The target is the addiction module toxin RelE from the Bacteroidota/Chlorobiota group: MGHGRKPLYFHPSCEKDYKALSDDVQADAGYNLDLVQQGKAPEVSFGPLHSLGSGVMELRLDEDTDTYRVVYVAKFSEAVFVLDAFKKKSPTGSRFPKNITERIRQRYEQARRMNEQLSK

The starting binder is a 122-residue nanobody (VHH): QVQLVESGGGSVQAGGSLRLSCAASGSLSSFRTVGWYRQAPGKQRELVAAIILRGFIEYADFVKGRFTISRDNAKNTVYLQMNSLKPEDTAVYYCKASKTLSLYSDDDDDYWGQGTQVTVSS

Here is the predicted structure of the unmutated complex.
Amino acid sequence: MGHGRKPLYFHPSCEKDYKALSDDVQADAGYNLDLVQQGKAPEVSFGPLHSLGSGVMELRLDEDTDTYRVVYVAKFSEAVFVLDAFKKKSPTGSRFPKNITERIRQRYEQARRMNEQLSK
Amino acid sequence: QVQLVESGGGSVQAGGSLRLSCAASGSLSSFRTVGWYRQAPGKQRELVAAIILRGFIEYADFVKGRFTISRDNAKNTVYLQMNSLKPEDTAVYYCKASKTLSLYSDDDDDYWGQGTQVTVSS
Repeated sequence: MGHGRKPLYFHPSCEKDYKALSDDVQADAGYNLDLVQQGKAPEVSFGPLHSLGSGVMELRLDEDTDTYRVVYVAKFSEAVFVLDAFKKKSPTGSRFPKNITERIRQRYEQARRMNEQLSK
Repeated sequence: QVQLVESGGGSVQAGGSLRLSCAASGSLSSFRTVGWYRQAPGKQRELVAAIILRGFIEYADFVKGRFTISRDNAKNTVYLQMNSLKPEDTAVYYCKASKTLSLYSDDDDDYWGQGTQVTVSS
């Protein structure tokens, strides 16, 4: 069991999108992100997104017939960062649209630099 | 223990420009975010623009490239250059300094200015 709990920070561009999700999706994501903050595994479906950055992970959340993704990184020393939160438009495959993968990579790099500034 | 004083507001016709200033009574270096919010009558206060840590900038979607936030650390001042103003931009504009990274949640230790009125006539 871990002794500490990392703070949770949203990438600024993500915070508005996360708050726009339904209350039920936010609650489900928040519960699982709290487990991640404690160093525990989520209780919902999750997995790595290695091509988007070292330590990038996704939560896979369902509400009725809709599916959602919450993308985060927990390996940084200062915090768990939430990088994106969105409703998945298409059930086809595991691939995200290129515009989404590009913004997640950008936000990952920004989060890495934010973590670096926070550690100083 | 910082006082924030906004200035530069006023009345302008649509398409015009204004430059808002937020002067701090002390150093802003201990704050993680500094930014501008606005509130029109009967509406909730909303983010306009913020500087996060050193060099990360967030703009609200409605800005659409019309406004630019900047700061001068030597003067402890944050600016909002507002171009291509629309009647919808009419509001009281507030400066905020926060020790948090959150832009969309209230925090008890946030510092707010008194606000400056911006009125854009058609």

The target site is mostly helical. One part runs from the strand residues Y9 and F10, through H11, to P12, E15, K16, Y18, K19 and Q26; the other comprises R113, M114, Q117 and L118. The binder's CDR3 faces the first part, while CDR1 and CDR2 reach both. Numbering is sequential along each chain and follows no antibody scheme. All structures and effects described here are computed predictions, plausible but untested by experiment.

S102A leaves predicted affinity about the same as in the starting design. In CDR3, serine donates or accepts a hydrogen bond with target E15, whereas alanine only grazes that residue, and the bond from binder S105 to target K19 also disappears. These polar contacts seem to contribute little, and the change is not kept.

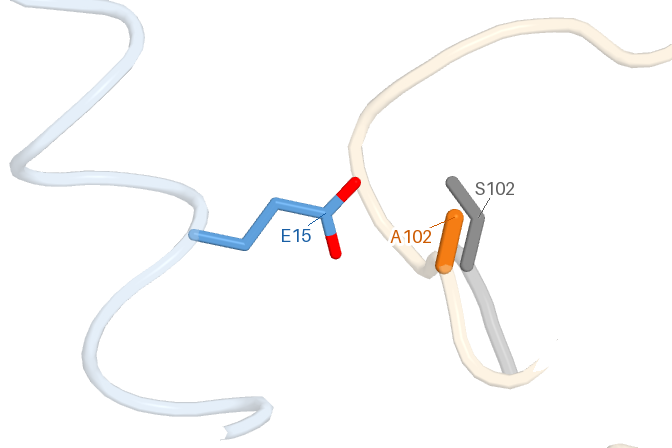
S102A beside target E15, with the old side chain in gray, the new one in orange and the target in blue. The close-ups each come from a single predicted structure, whose polar contacts are dashed; the text follows the consensus of the predictions, so the two can differ.

I52N is strongly disfavored by the calculation. Isoleucine in CDR2 rests against target P12, and the mutant has no reliable bound structure. A polar amide is probably a poor partner for the nonpolar proline ring.

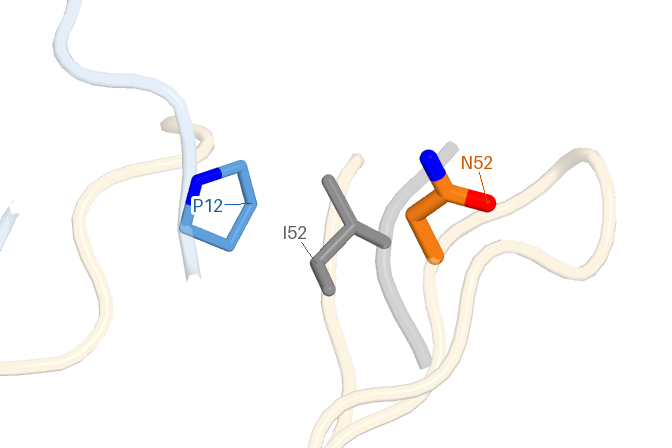
I52N laid onto the earlier pose, with target P12.

I52L+L53G+G55T+I57R ranks far lower than the start, and its binding mode is uncertain. Binder I52 originally meets target P12 and binder L53 lies against target M114 and Q117, while the other two positions make no steady contact. Removing the leucine side chain could uncover a nonpolar patch, but no single change can be blamed.

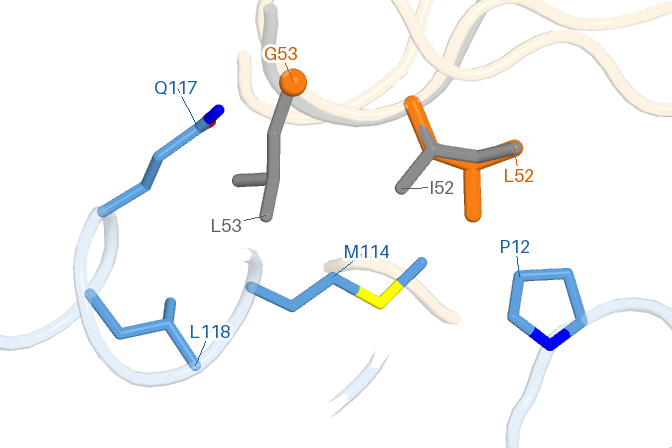
L53G and I52L on the earlier pose, with target P12, M114, Q117 and L118.

R54L has a large negative predicted effect. The CDR2 arginine lies along target Q117 and shares a backbone hydrogen bond with it, but also sits near the like charge of target K120. Leucine would remove that repulsion, yet the mutant cannot be placed with confidence. The Q117 contact, or a polar side chain here, may matter more.

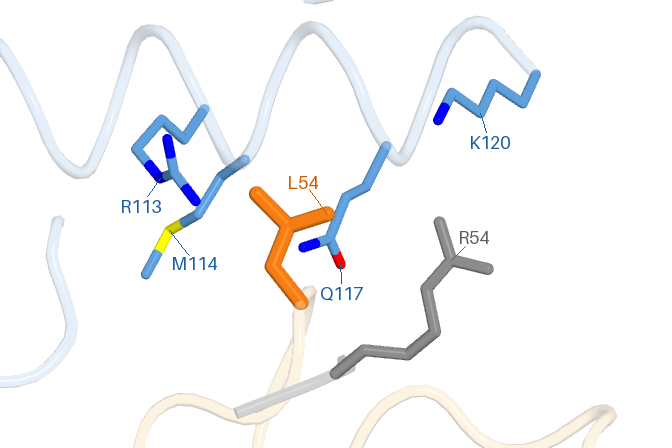
R54L superimposed on the earlier pose, near target Q117 and K120.

E58A is computed to be highly unfavorable and yields no dependable complex. The CDR2 glutamate leans on target P12 and hydrogen bonds to target S13. Alanine is short and has no polar group, so lost packing, lost bonding or both could be responsible.

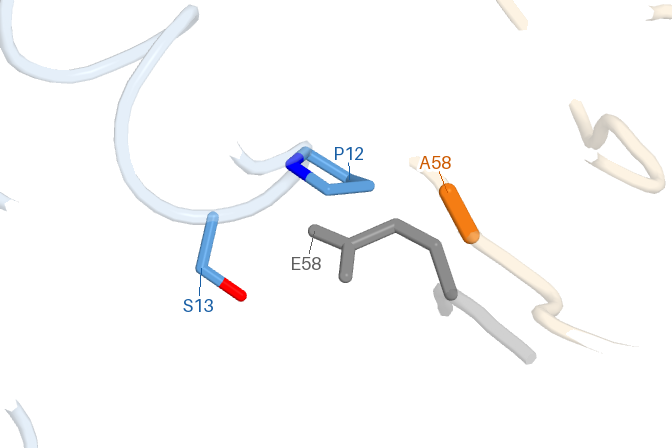
E58A with target P12 and S13.

For R54Y+F56D+E58A+S102H, predicted affinity is much lower, with no well-defined pose. Binder F56 originally covers target Q110, R113 and M114, a surface that a small, charged aspartate is unlikely to cover as well. The mutant also alters residues bonded to target Q117 and E15, however, and includes E58A, which is damaging alone.

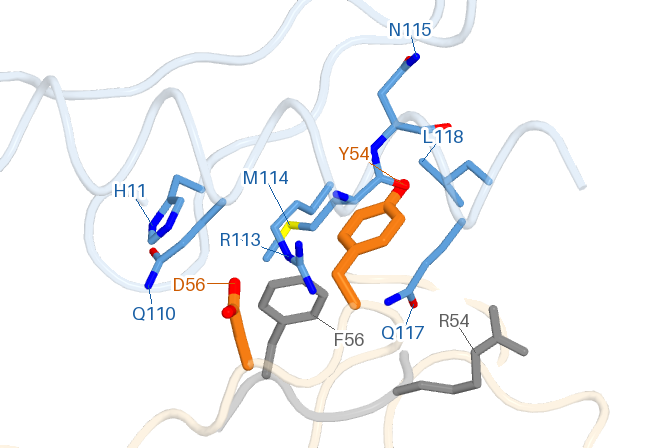
R54Y and F56D on the earlier pose, with target residues including Q110, R113, M114 and Q117.

The calculation strongly disfavors R32K+F56H+L101F+L103M. In the start, binder R32 and L101 meet target Y9, binder F56 lies on the helix around target M114, and binder L103 contacts target P12 and makes a backbone hydrogen bond with target E15. The replacements may disturb the fit at several places, but without a trustworthy pose the cause is unresolved.

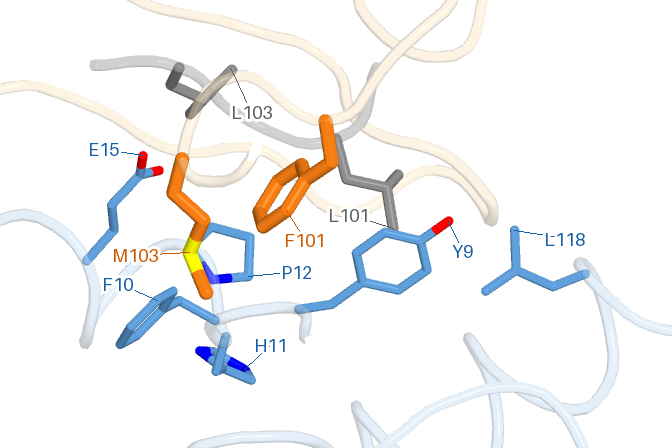
L103M and L101F laid onto the earlier pose, near target Y9, P12, E15 and L118.

R32Q ranks far below the start. The CDR1 arginine spans both parts of the site, hydrogen bonding to target Y9 and resting on target L118. The mutant has no settled placement, which suggests that the length or positive charge missing from glutamine is useful here.

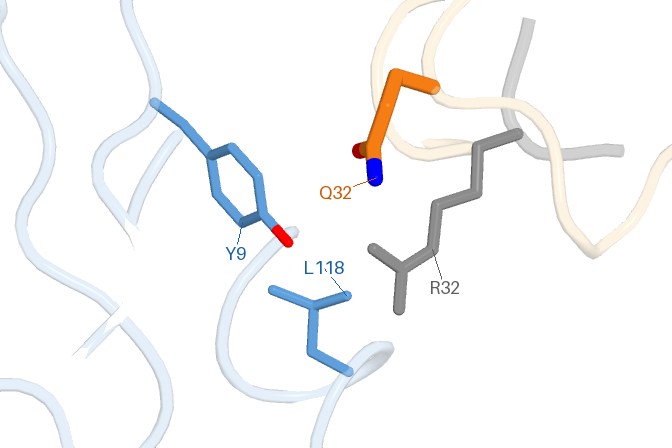
R32Q with target Y9 and L118.

The predicted effect of I52V+F56L+Y104F+S105N is strongly negative, and its new contacts cannot be assigned. It shrinks the CDR2 side chains facing target P12 and M114, removes the hydroxyl from the ring lying on target E15 and K16, and replaces the serine bonded to target K19. Small losses of fit may add up, even among conservative changes.

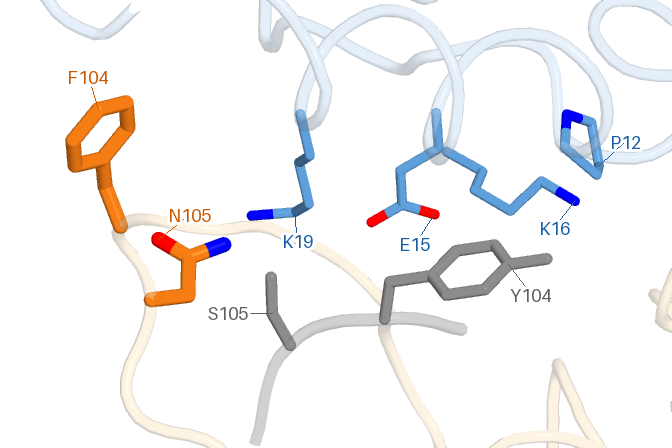
Y104F and S105N on the earlier pose, with target P12, E15, K16 and K19.

S105Y is favored by the calculation and becomes the best design so far. Where serine hydrogen bonds to target K19, tyrosine lies against target E15 and K19 and reaches target Q26 with a hydrogen bond. Neighboring binder Y104 also gains backbone hydrogen bonds with target E15 and K19. Tyrosine probably suits this surface because its ring can cover the aliphatic stems of charged side chains while its hydroxyl finds a polar partner.

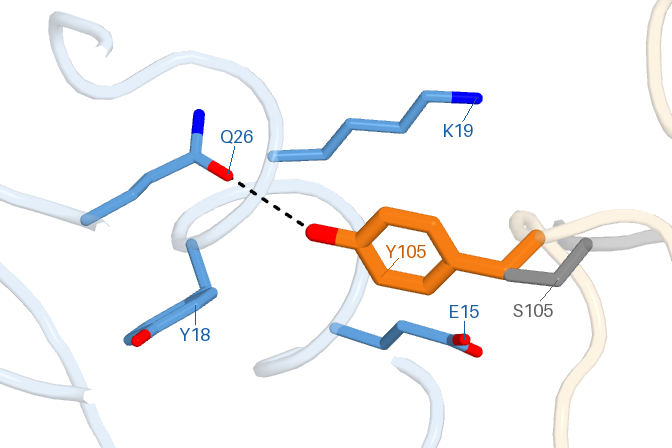
S105Y among target E15, Y18, K19 and Q26.

R32K+E58K+L101I+Y105F ranks far lower than the S105Y design and gives no reliable complex. Phenylalanine lacks the hydroxyl available to target Q26, lysine at binder position 58 reverses the charge beside target P12 and S13, and the other changes affect residues contacting target Y9. Their separate costs are unknown.

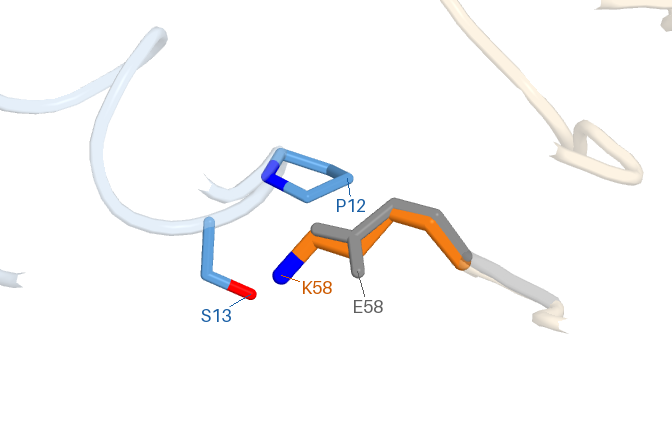
E58K superimposed on the earlier pose, with target P12 and S13.

I52L, made in the S105Y design, is computed to be very unfavorable. Isoleucine contacts target P12, whereas the mutant's placement is uncertain. Leucine has the same size and similar hydrophobicity, so its different branching presumably fits these surroundings poorly.

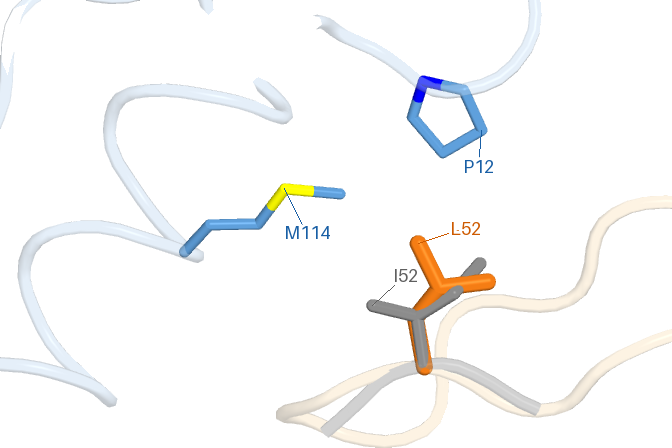
I52L laid onto the earlier pose, with target P12 and M114.

With R32K+G55E+E58F+S102A, predicted affinity is higher, and all four changes join S105Y in the best design so far. Binder F58 retains contact with target P12 but gives up the bond to target S13. Binder K32 loses the bond to target Y9 and only brushes target L118, while binder E55 and A102 lightly touch target Q117 and E15, respectively.

Elsewhere, binder I52 shifts from target P12 to M114, and binder Y105 gains a backbone hydrogen bond with target E15. Binder R54 loses both its bond to target Q117 and its proximity to target K120. An aromatic ring against proline is a plausible source of the gain, and would fit the poor result with alanine at position 58, but the contribution of E58F is not isolated.

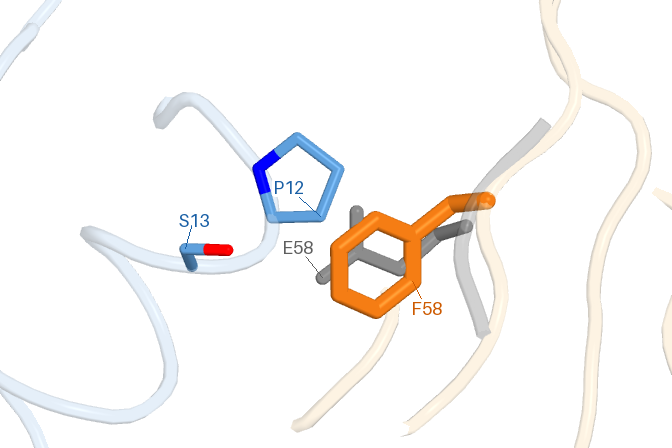
E58F beside target P12 and S13.

L103M ranks far lower than this new design. Leucine sits against target P12 and makes a backbone hydrogen bond with target E15, whereas methionine scarcely reaches either. Binder Y104 loses its contact with target K16 and its bond to target K19, and binder F56 leaves target Q117. New contacts from binder I52 and L101 do not compensate, suggesting that the branched leucine helps seat CDR3.

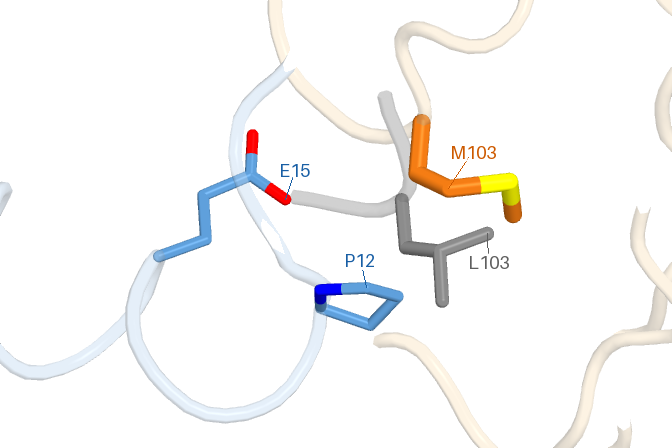
L103M with target P12 and E15.

R54G is computed to be about neutral and is not carried forward. Neither arginine nor glycine makes a steady target contact in this background, although binder I52 loses its contact with target M114. The contrast with R54L may reflect the arginine's earlier engagement with target Q117, or the difference between glycine and leucine.

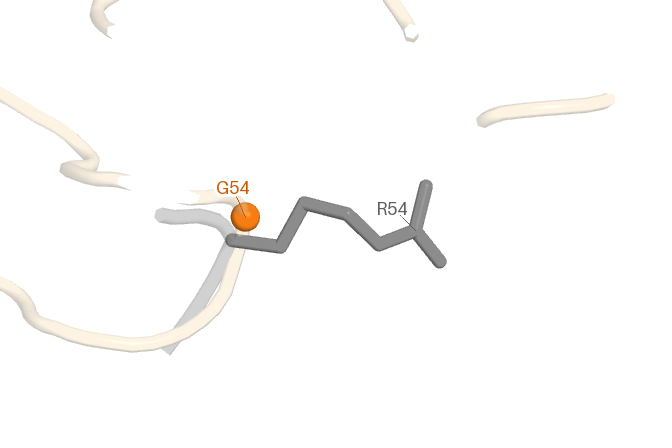
R54G, with no target residue close enough to be drawn.

I52L, now made in the design containing F58, has a positive predicted effect and is kept. Isoleucine rests on target M114, while leucine only skims target P12 and M114, so the contacts do not explain the gain. Since the same change is strongly disfavored in the earlier background, the preferred shape here apparently depends on the surrounding binder residues.

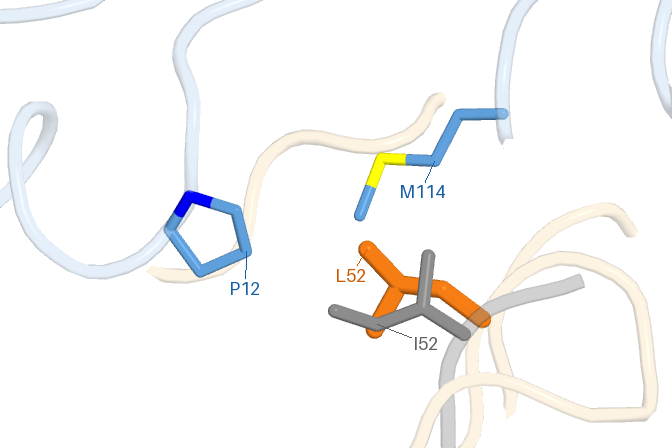
I52L with target P12 and M114.

L53I+F58L+L101I+Y104V is strongly disfavored relative to the best design so far, and no credible pose emerges. Beforehand, binder L53 covers target M114, Q117 and L118, binder F58 bridges target P12 and M114, binder L101 meets target Y9, and binder Y104 lies over target E15 and K16. Losing aromatic rings and adding beta-branched side chains may spoil the fit, although the replacements are all hydrophobic.

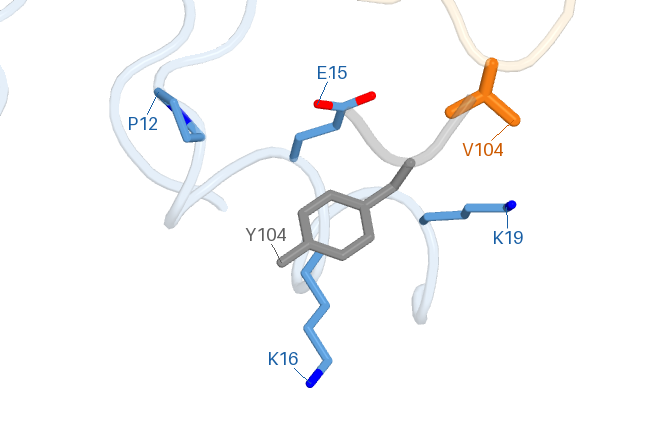
Y104V on the earlier pose, with target P12, E15, K16 and K19.

The best design overall is R32K+I52L+G55E+E58F+S102A+S105Y, which ranks far higher than the start and has a confidently predicted interface. Its sequence is: QVQLVESGGGSVQAGGSLRLSCAASGSLSSFKTVGWYRQAPGKQRELVAAILLREFIFYADFVKGRFTISRDNAKNTVYLQMNSLKPEDTAVYYCKASKTLALYYDDDDDYWGQGTQVTVSS

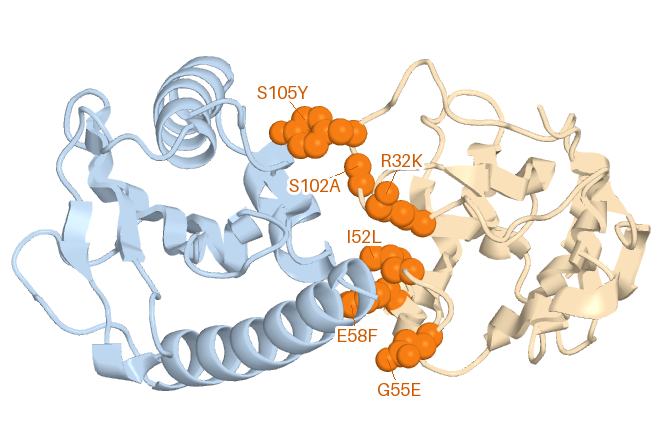
The final complex, with the target in pale blue, the binder in pale orange and side chains that differ from the start as orange spheres.

The predictions favor a binder that covers the target's nonpolar surface with closely fitting leucines and aromatic rings. In CDR2, L53 lies on target M114, Q117 and L118, F56 on target R113 and M114, and F58 across target P12 and M114. Around them, binder E55 forms a salt bridge with target R113, and the long, basic binder K32 rests on target L118, although neither change is tested alone. In CDR3, L101 meets target Y9 and L103 meets target P12. Binder Y104 and Y105 cover the target helix from E15 to K19, supported by backbone hydrogen bonds, and Y105 also bonds to target Q26.

The single changes argue against glutamine at binder position 32, asparagine at 52, leucine at 54, alanine at 58 and methionine at 103, each in the background tested. Hydrogen bonds from binder positions 32, 58 and 102 can be given up in a favorable combination. Swaps between similar hydrophobic residues should not be assumed harmless, and at position 52 the calculation favors isoleucine or leucine according to the rest of the binder.